The target is a DUF1330 domain-containing protein from Gammaproteobacteria, possibly one domain of it.

Target sequence: MRKTLLIIFTFIYAAAVLADDHKVVPGKEVGEFHYIKATNPLNIVAAADKFMASDCGKNWKAQTGANVVLMQLQGSGMSHFFYVGFSDYEKMELGQKLANCVENFEFIQTIGANSHSDLYYNRIGELSLQRGDWTKDSIFFKYDLYVEAPKAAEYAQAWSKMTNAIGGPGSAGLVTHFTGNGYASHFAFVGASSLSELTSETKDAFASEAFAEFSQAVSGYRKVQNVMTVTPLKAW

The binder is a 79-residue minibinder.

Starting design: SDDEQLMSALKFMFNFQFSRFAANPDLLDADVYAEFLSRLDFTDEQRQEFRQFLEEAREQYPGIDDDFFDELIDALDDL

Predicted structure:
Amino acid sequence: MRKTLLIIFTFIYAAAVLADDHKVVPGKEVGEFHYIKATNPLNIVAAADKFMASDCGKNWKAQTGANVVLMQLQGSGMSHFFYVGFSDYEKMELGQKLANCVENFEFIQTIGANSHSDLYYNRIGELSLQRGDWTKDSIFFKYDLYVEAPKAAEYAQAWSKMTNAIGGPGSAGLVTHFTGNGYASHFAFVGASSLSELTSETKDAFASEAFAEFSQAVSGYRKVQNVMTVTPLKAW
Amino acid sequence: SDDEQLMSALKFMFNFQFSRFAANPDLLDADVYAEFLSRLDFTDEQRQEFRQFLEEAREQYPGIDDDFFDELIDALDDL
């Protein structure tokens, strides 16, 4: 009886979390963010196609379950980033081991040949909080944020409260970085199916009482470093 | 030039890998990197330039075994 009740409770909790995609919940992915300033982005796409079609790339994806997405940026000093998402850090570490192959070396070399390679940087981070499914959206505002370290939990709570109160049909998320903390400790994003929807929802959000309360609560310890658009170009 | 861009891209790839695995050098399998190098059509000038890059990398990444660099240089010299 006790074991049966635990199983039923687990199913009810999981179903409730999945059914409530308009509420902020803990995120379920971690990732690598590889920022580049491309000189020939079509050659970079072709190189990613070639790696992902190779035996090494197929094995890497099958074993890790990784999601690879090339994102285009506007409003940044960088032109693109590769997001490489995993369910957990053990899968990310496995991915590093499995990518020790000639096909990945050729891919990285092609990135170097088709970008300003001295400007390359990366970050490791996790989707700490999410609302909805970002993979359904076509365009995002991305807010690079510096949050004072002792205030990180307070910020996450304030961001969650604001994001729940505003709502909206699009996705939202708060990503925490482990690396790159001198410029931005986090980024937040909001997504939509079109630029017009994204801008309309953002204007409505910024005019809301919930945003005004949030802004006042966090202004003493959080700085918005930059705002840019992100457009997913291709997923593998 | 195309030759300079390709050499710069090659150095980018190796620095990317060295930086990633400097703390876990057991993951740097010299045989796989030597196979990669064997697929490249080095000119004599490019081979000498990359050889010098590997000697400089030996100093920059002291956590990576000298044997790894020796194996790559031997493979490069055999091309």

Its first helix lays Phe12, Met13 and Phe16 over the target's Phe105, Ile108, Gly112 and Tyr120. Its second helix brings Val32, Tyr33 and Phe36 to Phe105. Polar contacts ring this greasy center: Gln5 with the backbone of target Ala113, Gln17 with Asn100, Arg20 with Glu32, and Arg39 with Glu106. Structures and binding outcomes alike are computed, not measured, so experiments could disagree. Each step changes the parent sequence, meaning the best design so far.

### Step 1: Phe12Val/Phe21Trp

Quick sanity check on Phe12Val/Phe21Trp, both in helix 1: gain, loss, or wash?

Loss, and a large predicted one; the parent sequence stays. In the parent, Phe12 fills a patch of target Ile108, Gly112, Ser117 and Tyr120, while Phe21 rests on Gln96 and Asn100. The variant has no reliably modelled pose, so its new contacts can't be read. Valine is much smaller than phenylalanine and probably leaves part of that patch uncovered, though the pair is not separated.

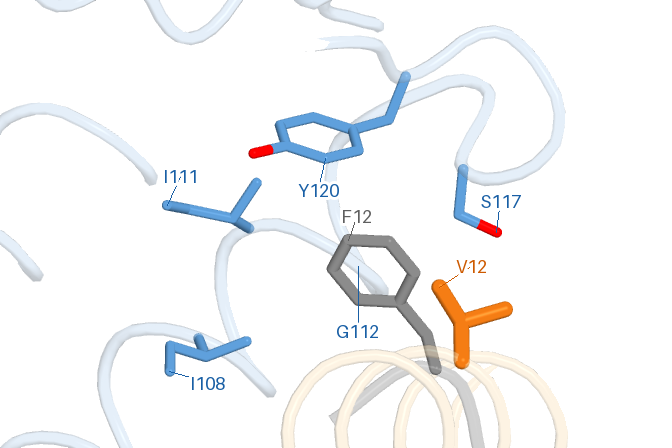
Phe12Val laid onto the earlier design's pose, with the old side chain gray, the new one orange and target residues including Ile108, Gly112 and Tyr120 blue. Throughout, dashed lines are the polar contacts of just the one model drawn; some don't hold up in repeat predictions, and the text doesn't count them.

### Step 2: Ala9Met/Arg20His

Judge the Ala9Met/Arg20His variant, also changed in helix 1: does binding to the target drop?

Yes, it is predicted to drop far, and the parent is kept. Ala9 sits close against target Gln109, Gly112 and Ala113, and Arg20 pairs its charge with Glu32. Again the model settles on no dependable pose. Methionine may be too bulky for the space alanine occupies, and histidine is a weaker partner for an acid, but the step can't say which matters more.

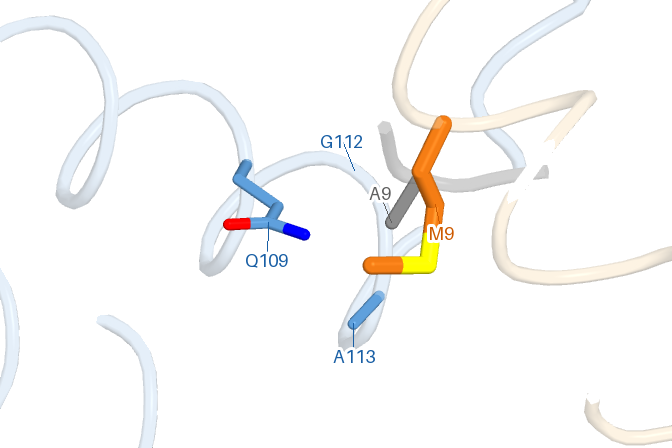
Ala9Met beside target Gln109, Gly112 and Ala113.

### Step 3: Phe12Leu/Met13Gln/Arg39Lys

Does the Phe12Leu/Met13Gln/Arg39Lys variant bind the target less well than the parent sequence?

Yes, far less well by prediction, so nothing carries forward. Met13 covers target Phe105, Ile108 and Gln109; Arg39, in helix 2, touches Val102 and pairs with Glu106. No trustworthy pose emerges here either. Lysine keeps the positive charge, so the likelier trouble is a smaller residue 12 and a polar glutamine facing a largely nonpolar surface.

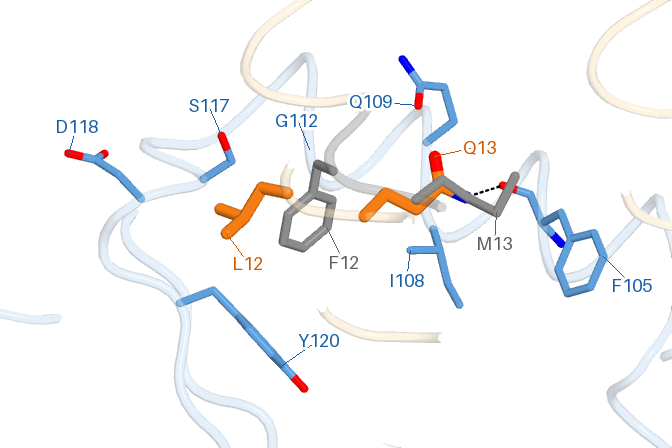
Phe12Leu and Met13Gln near target Phe105, Ile108, Gly112 and Tyr120.

### Step 4: Ser8Arg/Gln17Met/Tyr33Phe

Is binding to the target diminished in the Ser8Arg/Gln17Met/Tyr33Phe variant?

No; it is enhanced in the prediction, and all three changes join the parent sequence. Ser8 lies only at the edge of target Ser117, whereas Arg8 hydrogen-bonds to it. Met17 gives up glutamine's hydrogen bond to Asn100 but stays against Phe105, as does Phe33. A longer, polar side chain at 8 may help, but the three changes arrive together and share the credit.

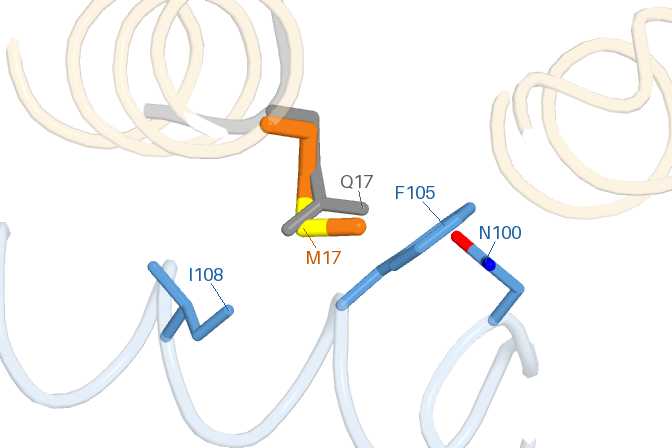
Gln17Met near target Asn100, Phe105 and Ile108.

### Step 5: Leu10Val/Met17Gln/Phe21Trp

Is it true, as a colleague thinks, that the Leu10Val/Met17Gln/Phe21Trp variant binds the target more poorly than the parent sequence?

No, predicted binding is comparable, and the parent stays. Val10 gains a contact with target Gln109. Gln17 keeps Phe105 and adds Ile108. Trp21 trades Gln96 for Phe105 and a hydrogen bond to Asn100. These gains bring no visible benefit, which warns against judging a variant by its contacts alone. Restoring glutamine at 17 costs nothing noticeable in this company.

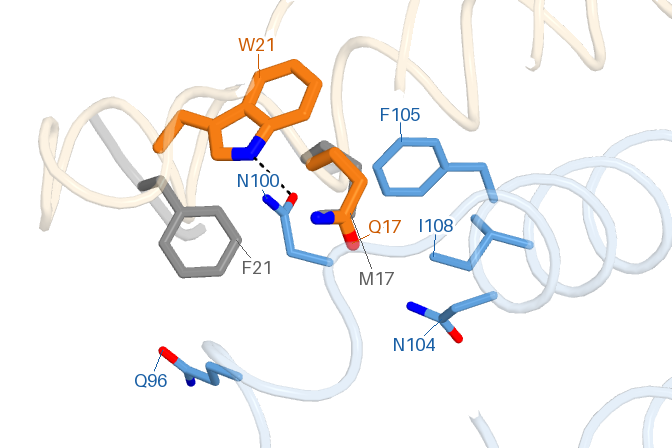
Met17Gln and Phe21Trp near target Gln96, Asn100, Phe105 and Ile108.

### Step 6: Leu6Phe/Phe21Asn

Could I trouble you to assess whether Leu6Phe/Phe21Asn turns this minibinder into a better or a worse binder?

A better binder, by prediction; both changes carry forward. Residue 6 stays at the fringe, near target Gln109. Asn21 touches Gln96 and Asn100 only lightly where Phe21 had covered them, yet Met17 now reaches Asn100 and Ile108 as well as Phe105. A small polar residue may suit those polar neighbors better than an exposed ring, though Leu6Phe could also contribute.

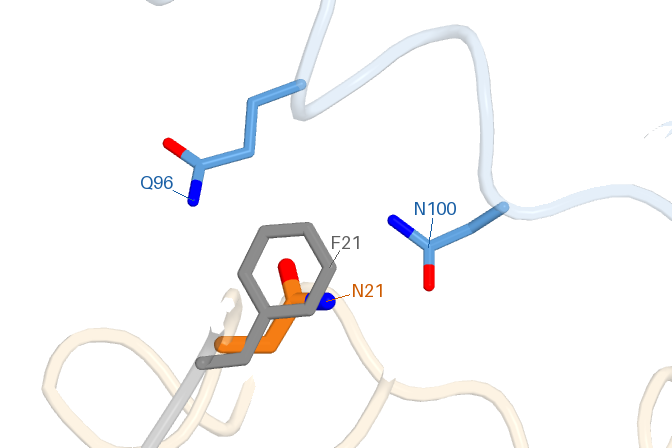
Phe21Asn beside target Gln96 and Asn100.

### Step 7: Asn21Leu/Leu28Ile/Glu35Asp

Quick sanity check on Asn21Leu/Leu28Ile/Glu35Asp, spread over helix 1, the loop and helix 2: gain, loss, or wash?

Loss, the model predicts, and the parent holds. Residues 21 and 28 lose their light contacts around target Asn100, and Asp35 only grazes Val102, which Glu35 covers. Elsewhere, Met17 lets go of Asn100 and Ile108, and Arg39 loses its salt bridge with Glu106. Aspartate's shorter side chain may explain the weaker contact at 35, but not the whole loss.

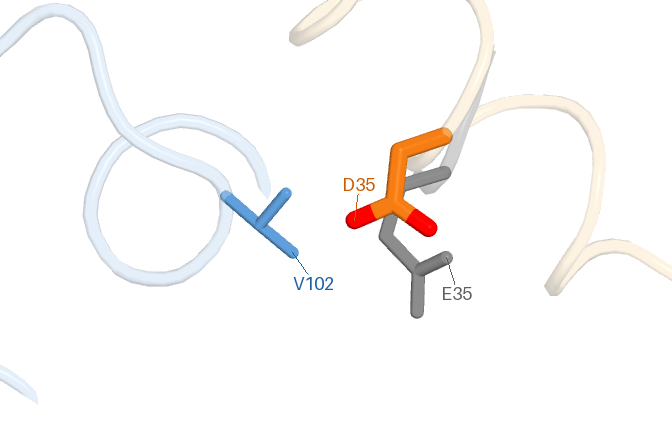
Glu35Asp beside target Val102.

### Step 8: Asn21Lys/Val32Ala

Judge the Asn21Lys/Val32Ala variant: does binding to the target drop?

Yes, it is predicted to drop, and neither change is kept. Lys21 has no lasting contact with the target. Ala32 still meets Phe105 and now Asn100, but loses Cys101. Binder Asn24 gains a hydrogen bond to target Glu93, evidently not enough to compensate. Alanine's smaller size probably thins the packing in helix 2, with Lys21 as a possible second cause.

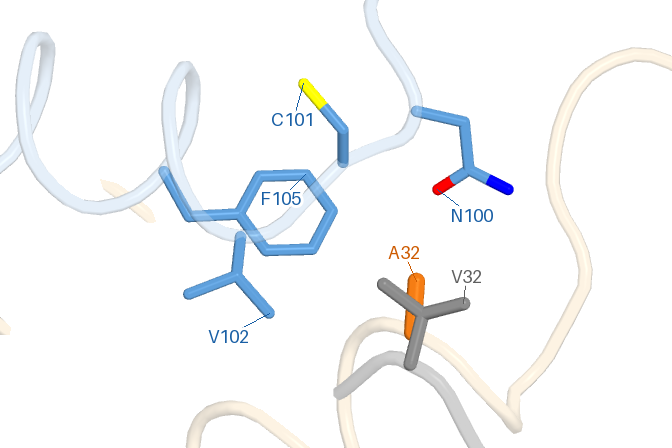
Val32Ala near target Asn100, Cys101 and Phe105.

### Step 9: Leu28Thr/Glu35Leu

Does the Leu28Thr/Glu35Leu variant bind the target less well than the parent sequence?

Yes, far less well as modelled, so the parent is unchanged. Leu35 still covers target Val102, as Glu35 does, while Thr28 loses its slight touch on Asn100. Met17 also gives up Asn100 and Ile108. These contacts don't fully explain so large a loss, and the step doesn't separate its two changes.

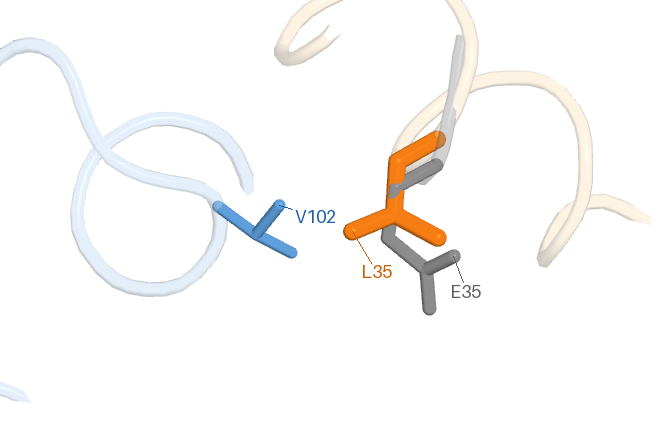
Glu35Leu beside target Val102.

### Step 10: Met17Arg/Leu28Pro/Arg39Glu

Is binding to the target diminished in the Met17Arg/Leu28Pro/Arg39Glu variant?

Yes, strongly diminished by prediction; the parent stays. Arg17 makes new hydrogen bonds to target Asn100 and the backbone of Gln96, and Pro28 sits against Asn100 and Phe105. But Glu39 now faces Glu106, where Arg39 had formed a salt bridge. Like charges repel, a plausible reason for the loss, though the other two changes may add to it.

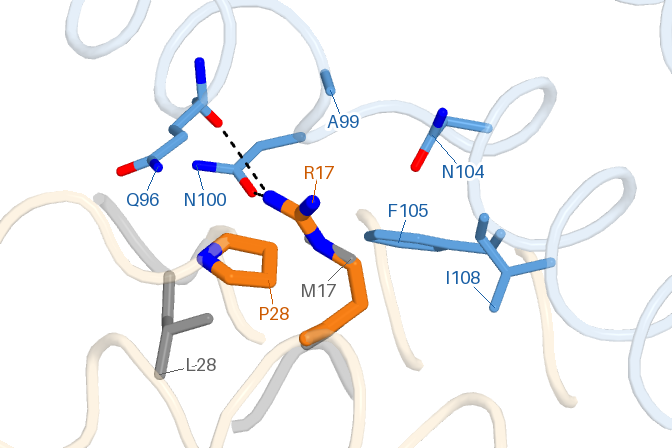
Met17Arg and Leu28Pro near target Gln96, Ala99, Asn100 and Phe105.

### Step 11: Arg20Tyr/Leu27Phe

Is it true, as a colleague suspects, that the Arg20Tyr/Leu27Phe variant binds the target more poorly than the parent sequence?

No, it is predicted to bind more strongly, and both changes carry forward. Tyr20 replaces the salt bridge to target Glu32 with a hydrogen bond and also lies against Glu32 and Gln96. In the loop, Phe27 extends leucine's contact with Lys97 to Glu93 and Gln96. Broad aromatic rings may cover this area better; the two changes remain unseparated.

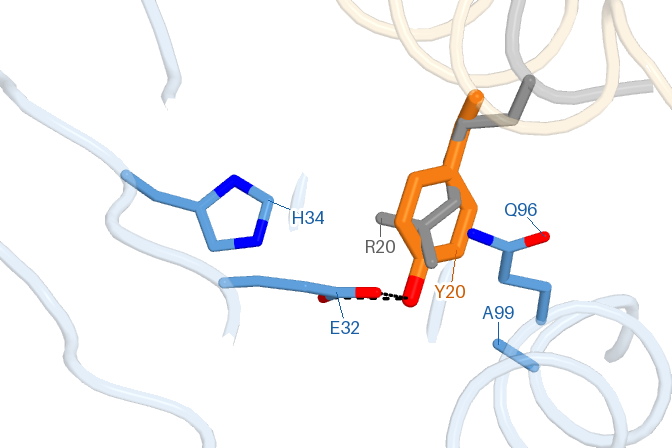
Arg20Tyr near target Glu32, His34, Gln96 and Ala99.

### Step 12: Phe12Tyr/Phe27Met

Could I trouble you to assess whether Phe12Tyr/Phe27Met turns this design into a better or a worse binder?

A worse binder, the prediction says, so both phenylalanines stay. Oddly, Tyr12 and Met27 touch the same target residues as before. What disappears is Arg8's set of hydrogen bonds to Ser117 and to the backbones of Gly112 and Ser115. Tyrosine's added hydroxyl may sit poorly in a mostly nonpolar patch, but the contacts don't settle the cause.

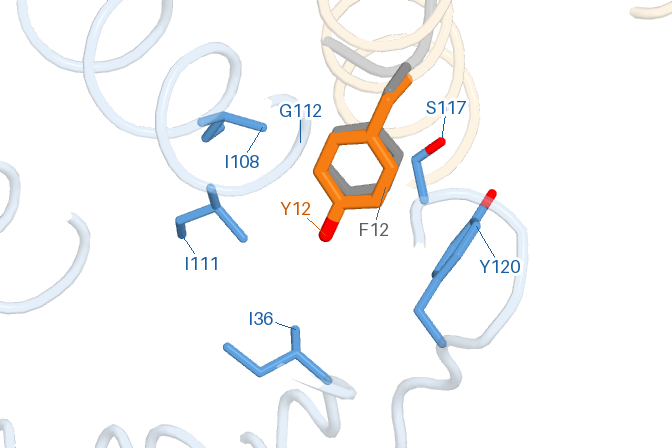
Phe12Tyr near target Ile108, Ile111, Gly112, Ser117 and Tyr120.

### Step 13: Phe16Ile/Phe27Leu/Phe33Trp

Quick sanity check on Phe16Ile/Phe27Leu/Phe33Trp: gain, loss, or wash?

Loss, a large one in the model, and the parent remains. Ile16 keeps target Ile108 and Tyr120 but loses His34. Leu27 keeps Lys97 but loses Glu93 and Gln96. Trp33 still rests on Phe105. The smaller, non-aromatic side chains at 16 and 27 probably cover less surface, though their shares of the loss are unknown.

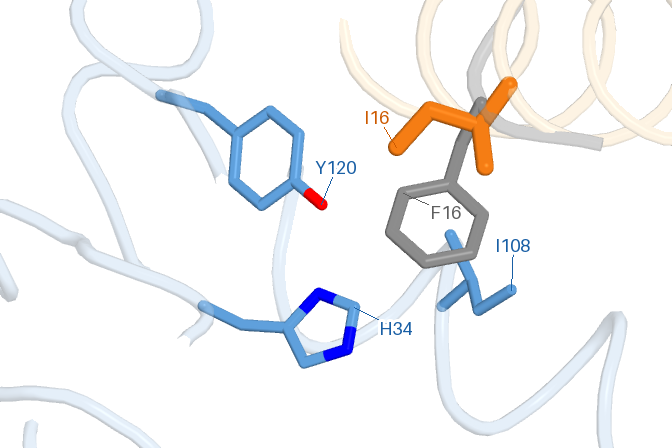
Phe16Ile near target His34, Ile108 and Tyr120.

### Step 14: Gln5Glu/Arg8Lys

Judge the Gln5Glu/Arg8Lys variant, changed near the start of helix 1: does binding to the target drop?

No, it holds about steady by prediction, and the parent is retained. Yet Glu5 loses the contacts with target Ala113, and Lys8 merely skims Ser117 and Asp118 instead of making arginine's hydrogen bonds. These edge contacts may contribute little, so their disappearance in step 12 is probably not a sufficient explanation there.

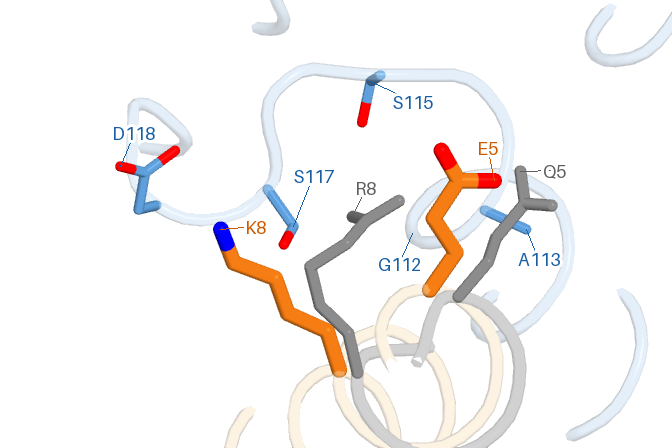
Gln5Glu and Arg8Lys near target Gly112, Ala113, Ser115 and Ser117.

### Step 15: Gln5Phe/Arg8Ile/Tyr20Leu

Does the Gln5Phe/Arg8Ile/Tyr20Leu variant bind the target less well than the parent sequence?

Yes, less well, the model expects; no change is kept. Contacts at 5 and 8 fade much as in step 14, where predicted binding holds. Here Leu20 also loses target Glu32, keeping only Gln96. Leucine can't form tyrosine's hydrogen bond, a likely contributor, although the greasy residues at 5 and 8 could matter too.

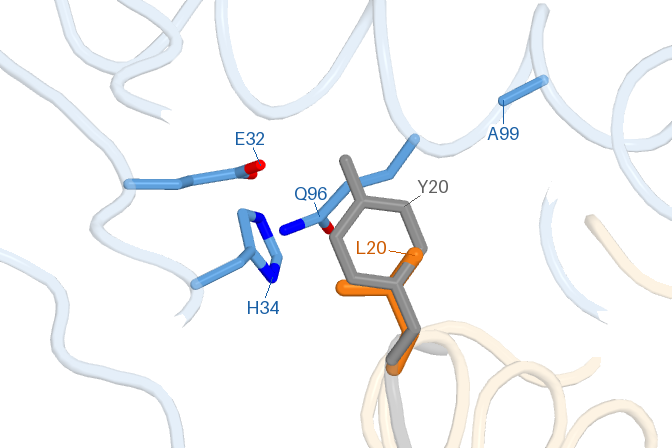
Tyr20Leu near target Glu32, His34, Gln96 and Ala99.

### Step 16: Leu10Val/Gln46Arg

Is binding to the target diminished in the Leu10Val/Gln46Arg variant?

No; it is essentially undiminished in the prediction, and the parent stays. Val10 grazes target Gln109 just as Leu10 does, and residue 46, in helix 3, has no steady contact before or after. Gln5 and Ala9 lose some contacts while Phe36 gains Gln109. Changes this far from the core of the interface plausibly matter little.

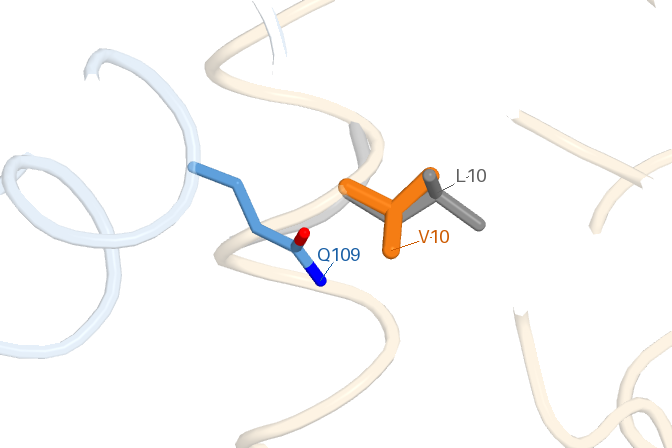
Leu10Val beside target Gln109.

### Step 17: Asn15Thr/Phe33Tyr/Ile64Val

Is it true, as a colleague believes, that the Asn15Thr/Phe33Tyr/Ile64Val variant binds the target more poorly than the parent sequence?

No, predicted binding is comparable, so the parent stands. Residues 15 and 64 lack steady target contacts throughout. Tyr33 keeps Phe105 and adds a hydrogen bond to Asn100, without visible benefit. Position 33 probably needs an aromatic ring more than a hydroxyl.

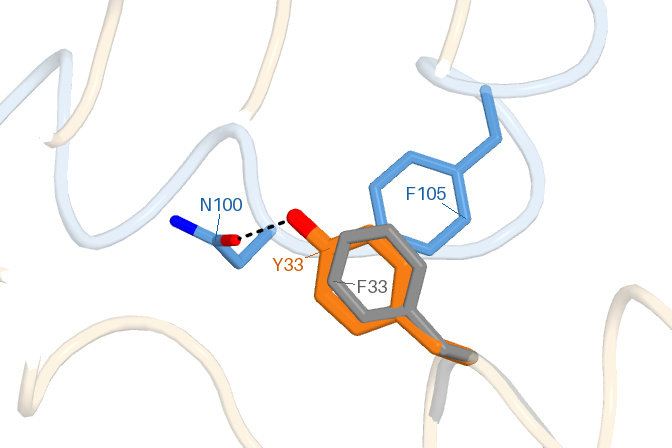
Phe33Tyr beside target Asn100 and Phe105.

### What this target wants

The best design is the parent from step 11, predicted to bind far better than the start. It carries Leu6Phe, Ser8Arg, Gln17Met, Arg20Tyr, Phe21Asn, Leu27Phe and Tyr33Phe.

Final design: SDDEQFMRALKFMFNFMFSYNAANPDFLDADVFAEFLSRLDFTDEQRQEFRQFLEEAREQYPGIDDDFFDELIDALDDL

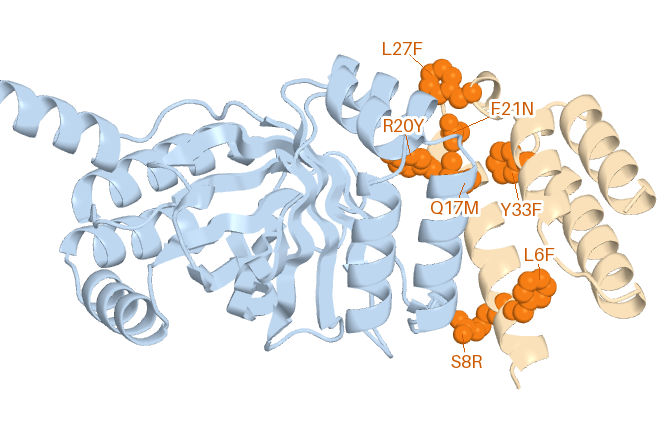
The whole final complex, with the target pale blue, the binder pale orange and the side chains that differ from the start shown as orange spheres.

The predictions favor a greasy, largely aromatic center: phenylalanine at 12 and 16, methionine at 13, and valine at 32, set against target Phe105, Ile108, Gly112 and Tyr120. Every replacement tried at these positions belongs to a losing variant, though always alongside other changes. Ala9 probably needs to stay small.

Around that center, the predictions favor tyrosine at 20, near target Glu32 and Gln96, phenylalanine at 27, and asparagine at 21. Arg39 suits acidic Glu106, so a negative charge there is best avoided. Glu35 and Leu28 also look worth keeping, for reasons the contacts leave unclear.

Some places are more forgiving. Position 17 accepts methionine or glutamine, 33 accepts phenylalanine or tyrosine, and polar replacements at 5 and 8 are tolerated together. Since most changes are tested in company, these are leanings to check one residue at a time. Extra contacts alone are no promise of better binding.